# Side-chain substitutions in a nanobody against a DUF3572 family protein

A mostly helical site on a DUF3572 family protein from Rhodospirillales posed a mixed chemical problem. Aliphatic and aromatic side chains lay among polar and charged ones, so a binder had to cover greasy surface without stranding groups that need water or a hydrogen-bond partner.

Target sequence: MKQEQAETLALQALSFLVEDEDRLDRFLALSGLDQNDLRDRIADPAFLGGVLDHILGHEPDLLDFAAAADIDPTVVLRARATLPGVNPDW

Starting nanobody: DVQLVESGGGLVQPGGSLRLSCAASGFLLRLYIMGWFRQAPGKEREFIGAIIWHSGTTYYAISERGRFTISRDNSKNTLYLQMNSLRPEDTAVYYCAAIALNGPNIRPAESYKYWGQGTLVTVSS

Co-folded model of the target and the binder:
Amino acid sequence: MKQEQAETLALQALSFLVEDEDRLDRFLALSGLDQNDLRDRIADPAFLGGVLDHILGHEPDLLDFAAAADIDPTVVLRARATLPGVNPDW
Amino acid sequence: DVQLVESGGGLVQPGGSLRLSCAASGFLLRLYIMGWFRQAPGKEREFIGAIIWHSGTTYYAISERGRFTISRDNSKNTLYLQMNSLRPEDTAVYYCAAIALNGPNIRPAESYKYWGQGTLVTVSS
Repeated sequence: MKQEQAETLALQALSFLVEDEDRLDRFLALSGLDQNDLRDRIADPAFLGGVLDHILGHEPDLLDFAAAADIDPTVVLRARATLPGVNPDW
Repeated sequence: DVQLVESGGGLVQPGGSLRLSCAASGFLLRLYIMGWFRQAPGKEREFIGAIIWHSGTTYYAISERGRFTISRDNSKNTLYLQMNSLRPEDTAVYYCAAIALNGPNIRPAESYKYWGQGTLVTVSS
């Protein structure tokens, strides 16, 4: 998987989170961010990797996202591995 | 809260040109596909085209005649519709709309969650 493809998938994941108030609130709370941080960081590949980490850490969100995107959930893991900022303790 | 506001409509003569703008606020536009629609009196909303914000990739209605061009200015959070060689049948209210990048089919109006209030374009002598 190329980095551009992984960044696009992470943007799709963030779009999935933003469109549901409860999912967005949980993401912001767990990551310690607010709406302005999203705007400032949305082009940063390391931040986008963090979005995928959030999805991967929440199986219901992972499965719902993968279904909405019509992909195998393992594709999300491959995309995360391509993006910078991997943190095993996430 | 999110808001879309169209502007640039008005009266133009046949053969003329007009550029519509759609200012977006409260959106992280890289997460959206932006579309243009129009609605003539007594008709349903018609898909004109769409742009994937983060890539700049555009799609146009199958009936597109090459007269309209969609673009965006990322620094101004603004979507544009350039309309050339205008005809009286182009008279309509023009709408911009947004659908999430992880959303359904971009062509039906019912797929779009966010809408502007529209700007009137009148093409007449």

All structures and outcomes were computed rather than measured, with each effect judged by comparing predicted interfaces. Residues are numbered sequentially along each chain, not by an antibody scheme. Every substitution was made in the binder, and the parent sequence was the best design at that point.

## 1. R30→V

R30, in CDR1, lay against target I42. With valine there, the binder was predicted to bind about equally well, and the parent sequence was retained. V30 also reached I42, although binder L28 lost its contact with that residue. The arginine's charge therefore appeared dispensable.

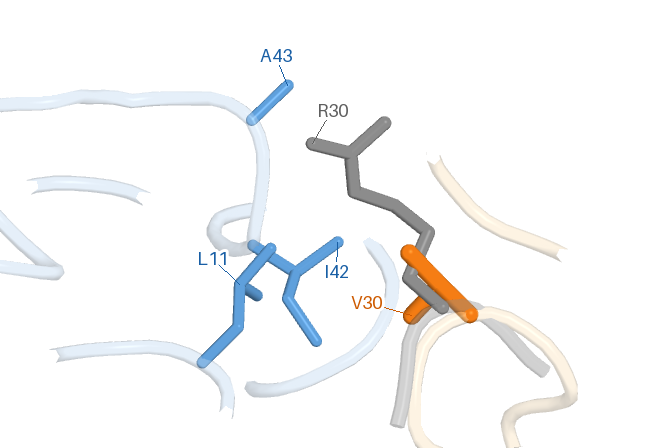
R30→V near target L11, I42 and A43, with the old side chain in gray, the new one in orange and target residues in blue. Here and below, any dashes link polar atoms that lie close in one sampled model; the text follows the consensus of the predictions, so the two can differ.

## 2. R107→Y

R107, in CDR3, had no steady contact with the target. There was reason to expect stronger binding from R107→Y, and it was carried forward. The tyrosine made no lasting contact either, so the contacts did not explain the gain.

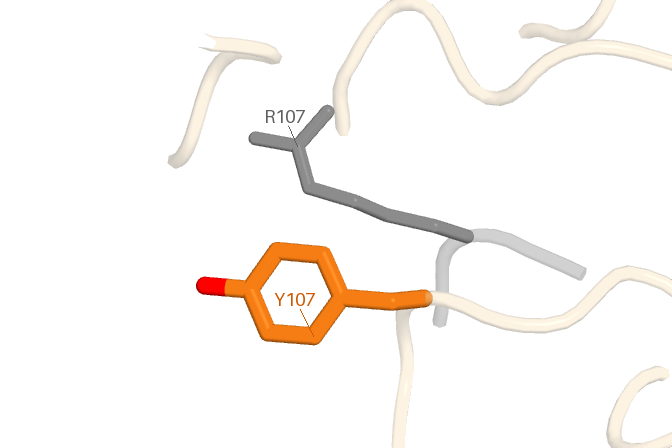
R107→Y, with no target residue near enough to be drawn.

## 3. R30→I

Isoleucine replaced the arginine that touched target I42. The prediction was that this variant might well bind less avidly, and it was set aside. It could not be placed reliably on the target, leaving no account of why isoleucine fared worse when valine had been tolerated.

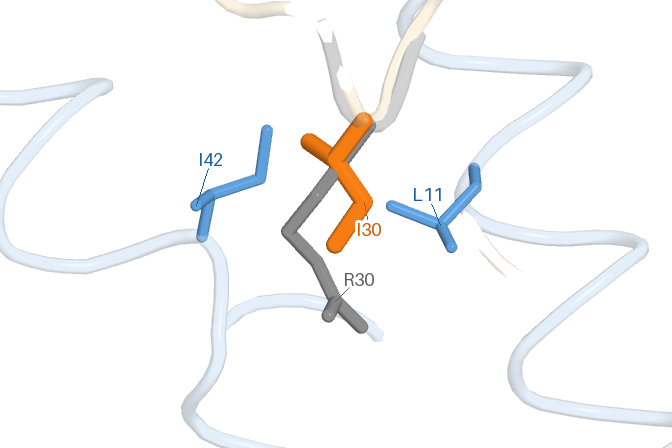
R30→I beside target L11 and I42.

## 4. N102→Y

In the parent sequence, N102 of CDR3 rested on target Q12 and F16. Tyrosine seemed to help predicted binding greatly and was adopted. Y102 kept both contacts, added target S15, E19 and A68, and hydrogen-bonded through its backbone to S15. Binder Y114 also gained packing against E19. The aromatic ring probably covered surface that the small amide had left open.

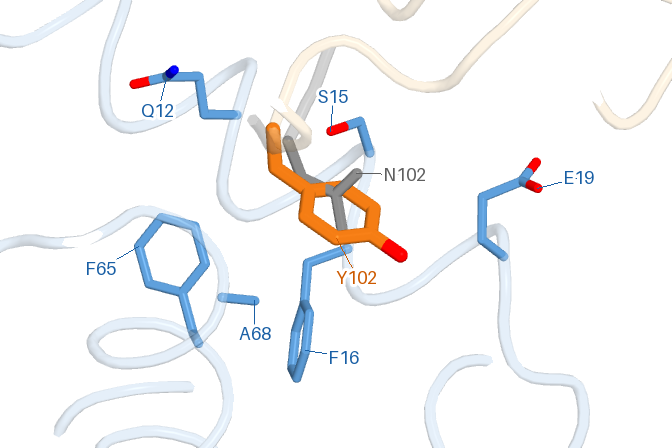
N102→Y among target Q12, S15, F16, E19, F65 and A68.

## 5. L31→M

L31, in CDR1, nestled among target L11, L14, S15, V18 and I42. Were methionine adopted, the target was expected to be held far more weakly, so leucine stayed. M31 kept these contacts except for L11. This largely nonpolar patch may have suited a branched leucine better than a flexible, linear chain.

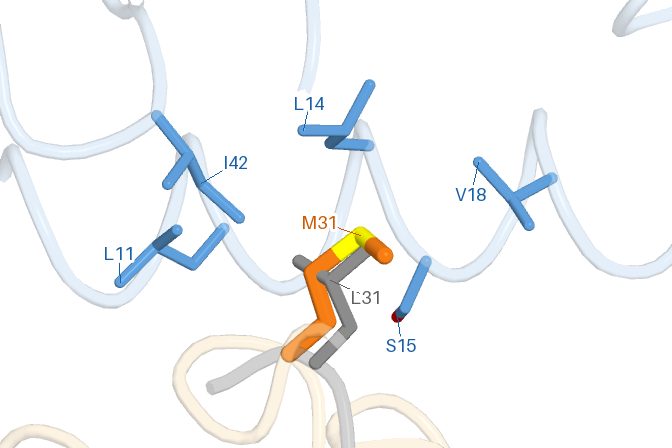
L31→M among target L11, L14, S15, V18 and I42.

## 6. Y102→W

Y102 touched target Q12, S15, F16, E19 and A68. If tryptophan took its place, the binder was predicted to bind far worse, and the variant was dropped. W102 lost the E19 contact and the backbone hydrogen bond to S15, which bonded instead to the backbones of binder L31 and L101. The larger ring system may have shifted the loop.

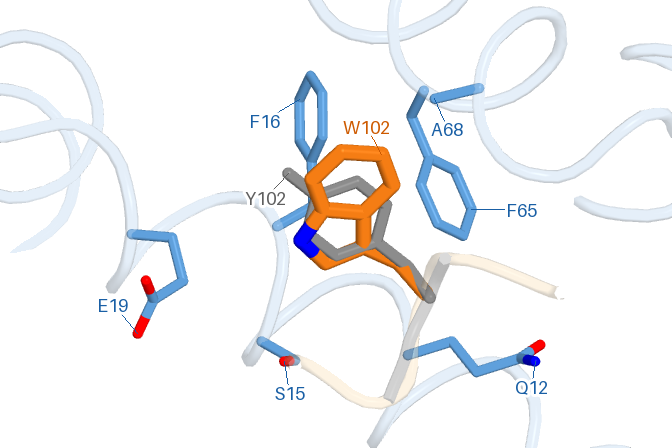
Y102→W with target Q12, S15, F16, E19, F65 and A68.

## 7. Y102→L

Leucine replaced the same tyrosine, which lay along the target helix from Q12 to E19. There was reason to expect weaker binding, and tyrosine was kept. L102 touched target Q12, F16, F65 and A69 but gave up S15, E19 and A68, while binder L31 and L101 gained backbone bonds to S15. Aliphatic packing apparently replaced only part of what the phenol ring supplied.

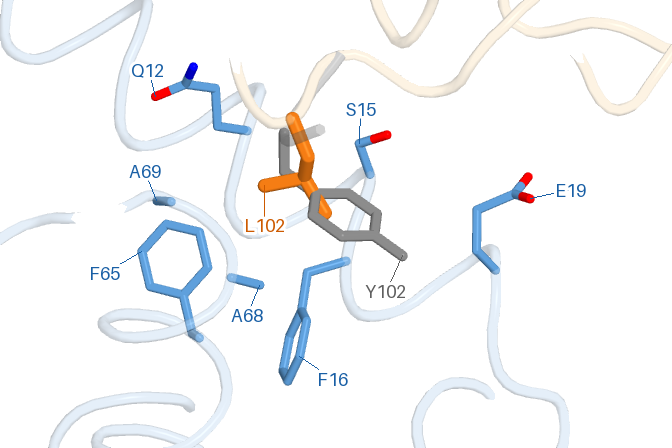
Y102→L with target Q12, S15, F16, E19, F65, A68 and A69.

## 8. A100→H

A100, in CDR3, sat against target E19. With histidine, the modelled binder bound far less avidly, so the parent sequence stood. H100 still touched E19, but binder Y114 lost both its hydrogen bond and its packing there. Backbone bonding to target S15 also passed from binder Y102 to L31 and L101. The imidazole probably crowded its neighbours around the glutamate.

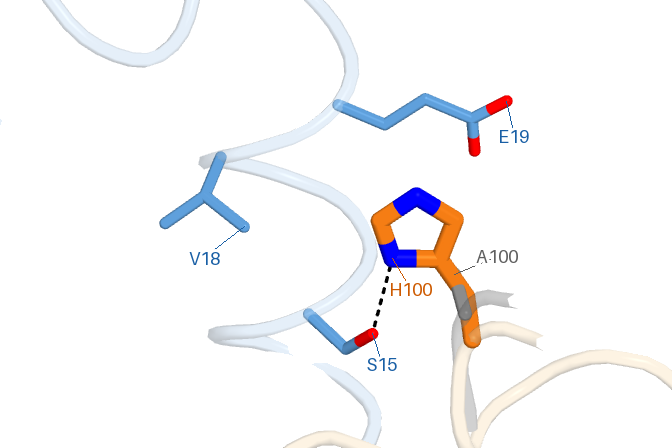
A100→H near target S15, V18 and E19.

## 9. Y102→S

Serine removed the ring of Y102, whose contacts spanned target Q12, S15, F16, E19 and A68. The substitution seemed to hurt predicted binding severely and was not kept. S102 touched only S15 and F16, retaining its backbone bond to S15 and adding a hydrogen bond to the backbone of F16. Binder L31 and L101 also bonded to S15. The extra hydrogen bonds apparently could not repay the lost packing.

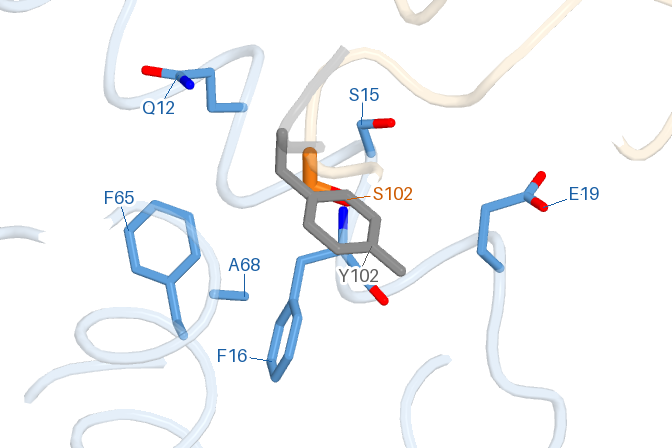
Y102→S with target Q12, S15, F16, E19, F65 and A68.

## 10. A100→G

Glycine removed the methyl group of A100, which had rested on target E19. Were it adopted, the target was expected to be held more weakly, so alanine remained. G100 only grazed target S15, whose hydrogen bonding again moved from the backbone of binder Y102 to those of L31 and L101. Lost packing and a looser loop were both plausible causes.

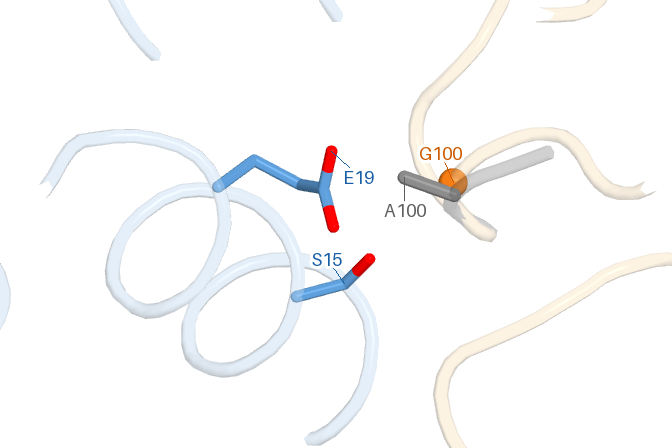
A100→G near target S15 and E19.

## 11. Y114→K

Y114, in CDR3, lay against target E19 and hydrogen-bonded to it. If lysine was substituted, the binder was predicted to bind worse, and the variant was discarded. K114 formed a salt bridge with E19, but binder K113 lost its own, and the same exchange of backbone bonds occurred at target S15. The new charge seemed to displace an existing ion pair while sacrificing the ring's contacts.

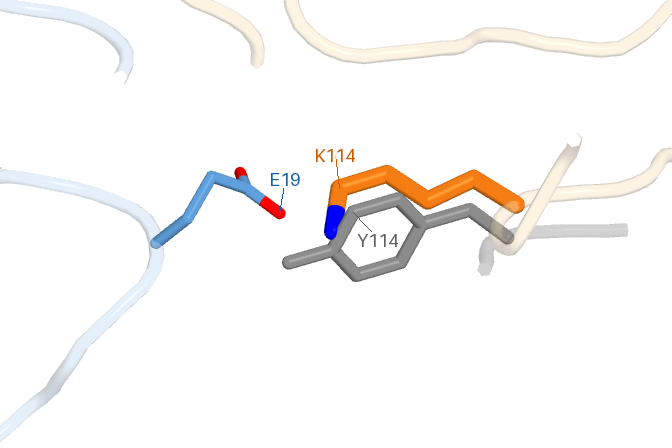
Y114→K beside target E19.

## 12. H54→F

H54, in CDR2, touched target T8 and L11. Phenylalanine was expected to make binding neither appreciably stronger nor weaker, and histidine was retained. F54 touched only L11, and binder L28 lost contact with target I42. The imidazole's polarity therefore seemed to matter little.

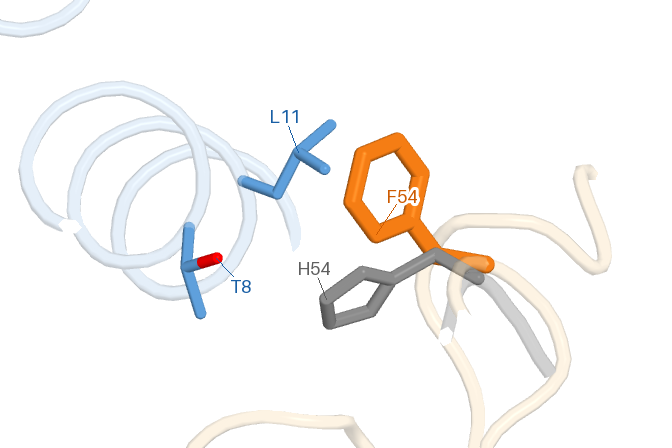
H54→F beside target T8 and L11.

## 13. M34→L

M34, in CDR1, made no consistent contact with the target. With leucine, the prediction was that the binder might well bind more avidly, and this became the parent sequence. L34 likewise stayed off the target. This position usually points into an antibody domain's core and might have influenced CDR1, but the contacts offered no explanation.

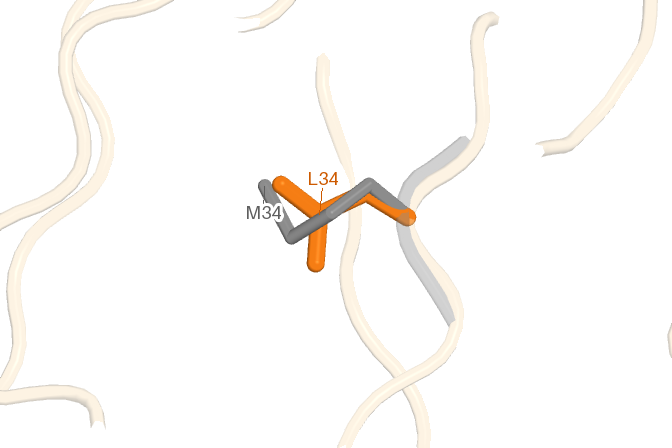
M34→L, with no target residue near enough to be drawn.

## 14. Y102→Q

Glutamine replaced the tyrosine lying against target Q12, S15, F16, E19 and A68. It appeared to hurt computed binding greatly and was rejected. Q102 touched target F16, F65, A68 and A69 and hydrogen-bonded to the backbone of A68. It left Q12, S15 and E19, and S15 bonded to binder L31 and L101 instead. A flexible amide was probably a poor substitute for a broad, rigid ring.

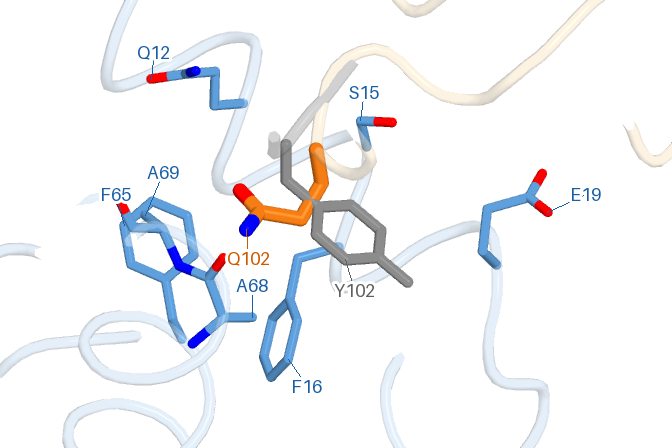
Y102→Q with target Q12, S15, F16, E19, F65, A68 and A69.

## 15. L28→G

L28, in CDR1, leaned on target L38 and R39. Were glycine adopted, the target was predicted to be held far more weakly, so leucine was kept. G28 merely brushed target R39 and I42. Binder Y32 lost its packing against target E19, although binder R30 gained contact with target L11. The substitution probably removed a hydrophobic anchor and loosened CDR1.

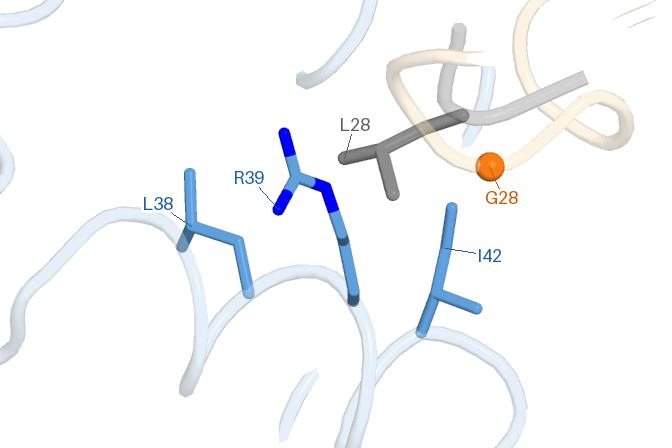
L28→G near target L38, R39 and I42.

## 16. G103→N

G103, in CDR3, had no stable target contact. If asparagine replaced it, the binder was predicted to bind better, and the substitution was carried forward. N103 made no steady contact itself, but binder Y102 gained target F65 and A69 while releasing E19, and binder P104 reached A69. Replacing the flexible glycine may have settled the loop against that helix.

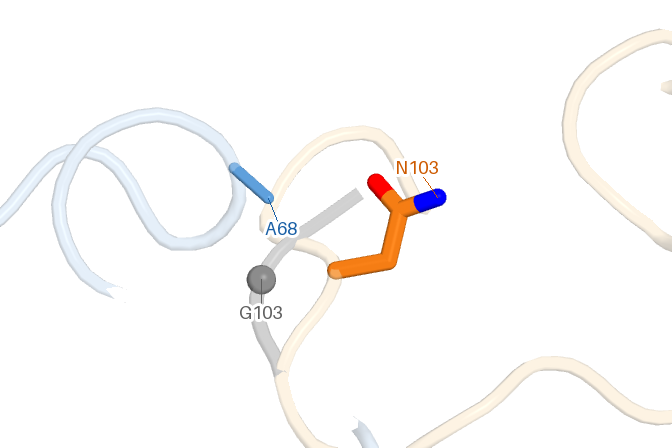
G103→N near target A68.

## 17. L31→K

Lysine replaced the leucine surrounded by target L11, L14, S15, V18 and I42. There was reason to expect far weaker binding, and the parent sequence was retained. No dependable binding arrangement emerged, so new contacts could not be assigned. Losing leucine's fit and bringing a charge into a nonpolar patch were the likely costs.

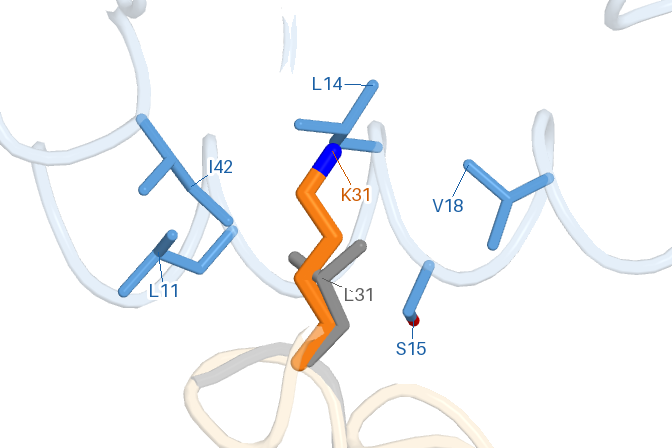
L31→K, laid onto the pose of the parent sequence, with target L11, L14, S15, V18 and I42.

## The final design and the target's preferences

The best design combined M34→L + N102→Y + G103→N + R107→Y. It was predicted to bind far better than the starting nanobody, with a confidently modelled interface.

Final sequence: DVQLVESGGGLVQPGGSLRLSCAASGFLLRLYILGWFRQAPGKEREFIGAIIWHSGTTYYAISERGRFTISRDNSKNTLYLQMNSLRPEDTAVYYCAAIALYNPNIYPAESYKYWGQGTLVTVSS

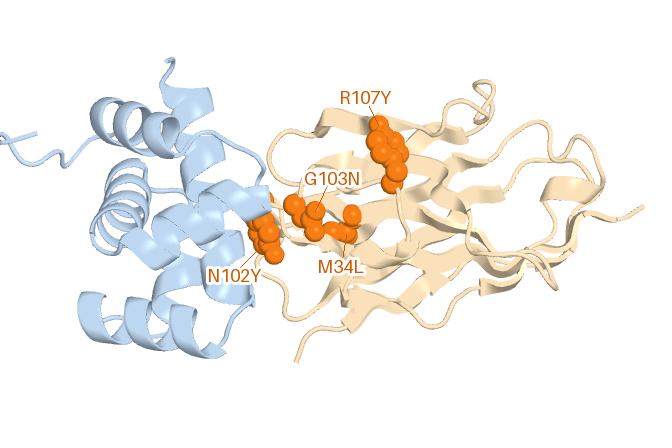
The final complex, with the target in pale blue, the binder in pale orange and side chains that differ from the start as orange spheres.

The predictions favored leucines at binder positions 28 and 31, the first against target L38 and R39 and the second in the patch formed by target L11, L14, V18 and I42. At binder position 102 they favored tyrosine, spanning the target helices that carry F16 and F65, over asparagine, tryptophan, leucine, serine or glutamine. Around target E19 they favored a small alanine at binder position 100 and a hydrogen-bonding tyrosine at 114, alongside binder Y32 and the K113 salt bridge.

Binder positions 30 and 54 tolerated valine and phenylalanine respectively, although isoleucine at 30 was disfavored. Binder L34, N103 and Y107 each improved predicted binding without steady target contact. The predictions argued against methionine or lysine at 31, glycine at 28 or 100, a bulky histidine at 100 and a competing lysine at 114. Added hydrogen bonds to target S15 did not make up for lost side-chain fit.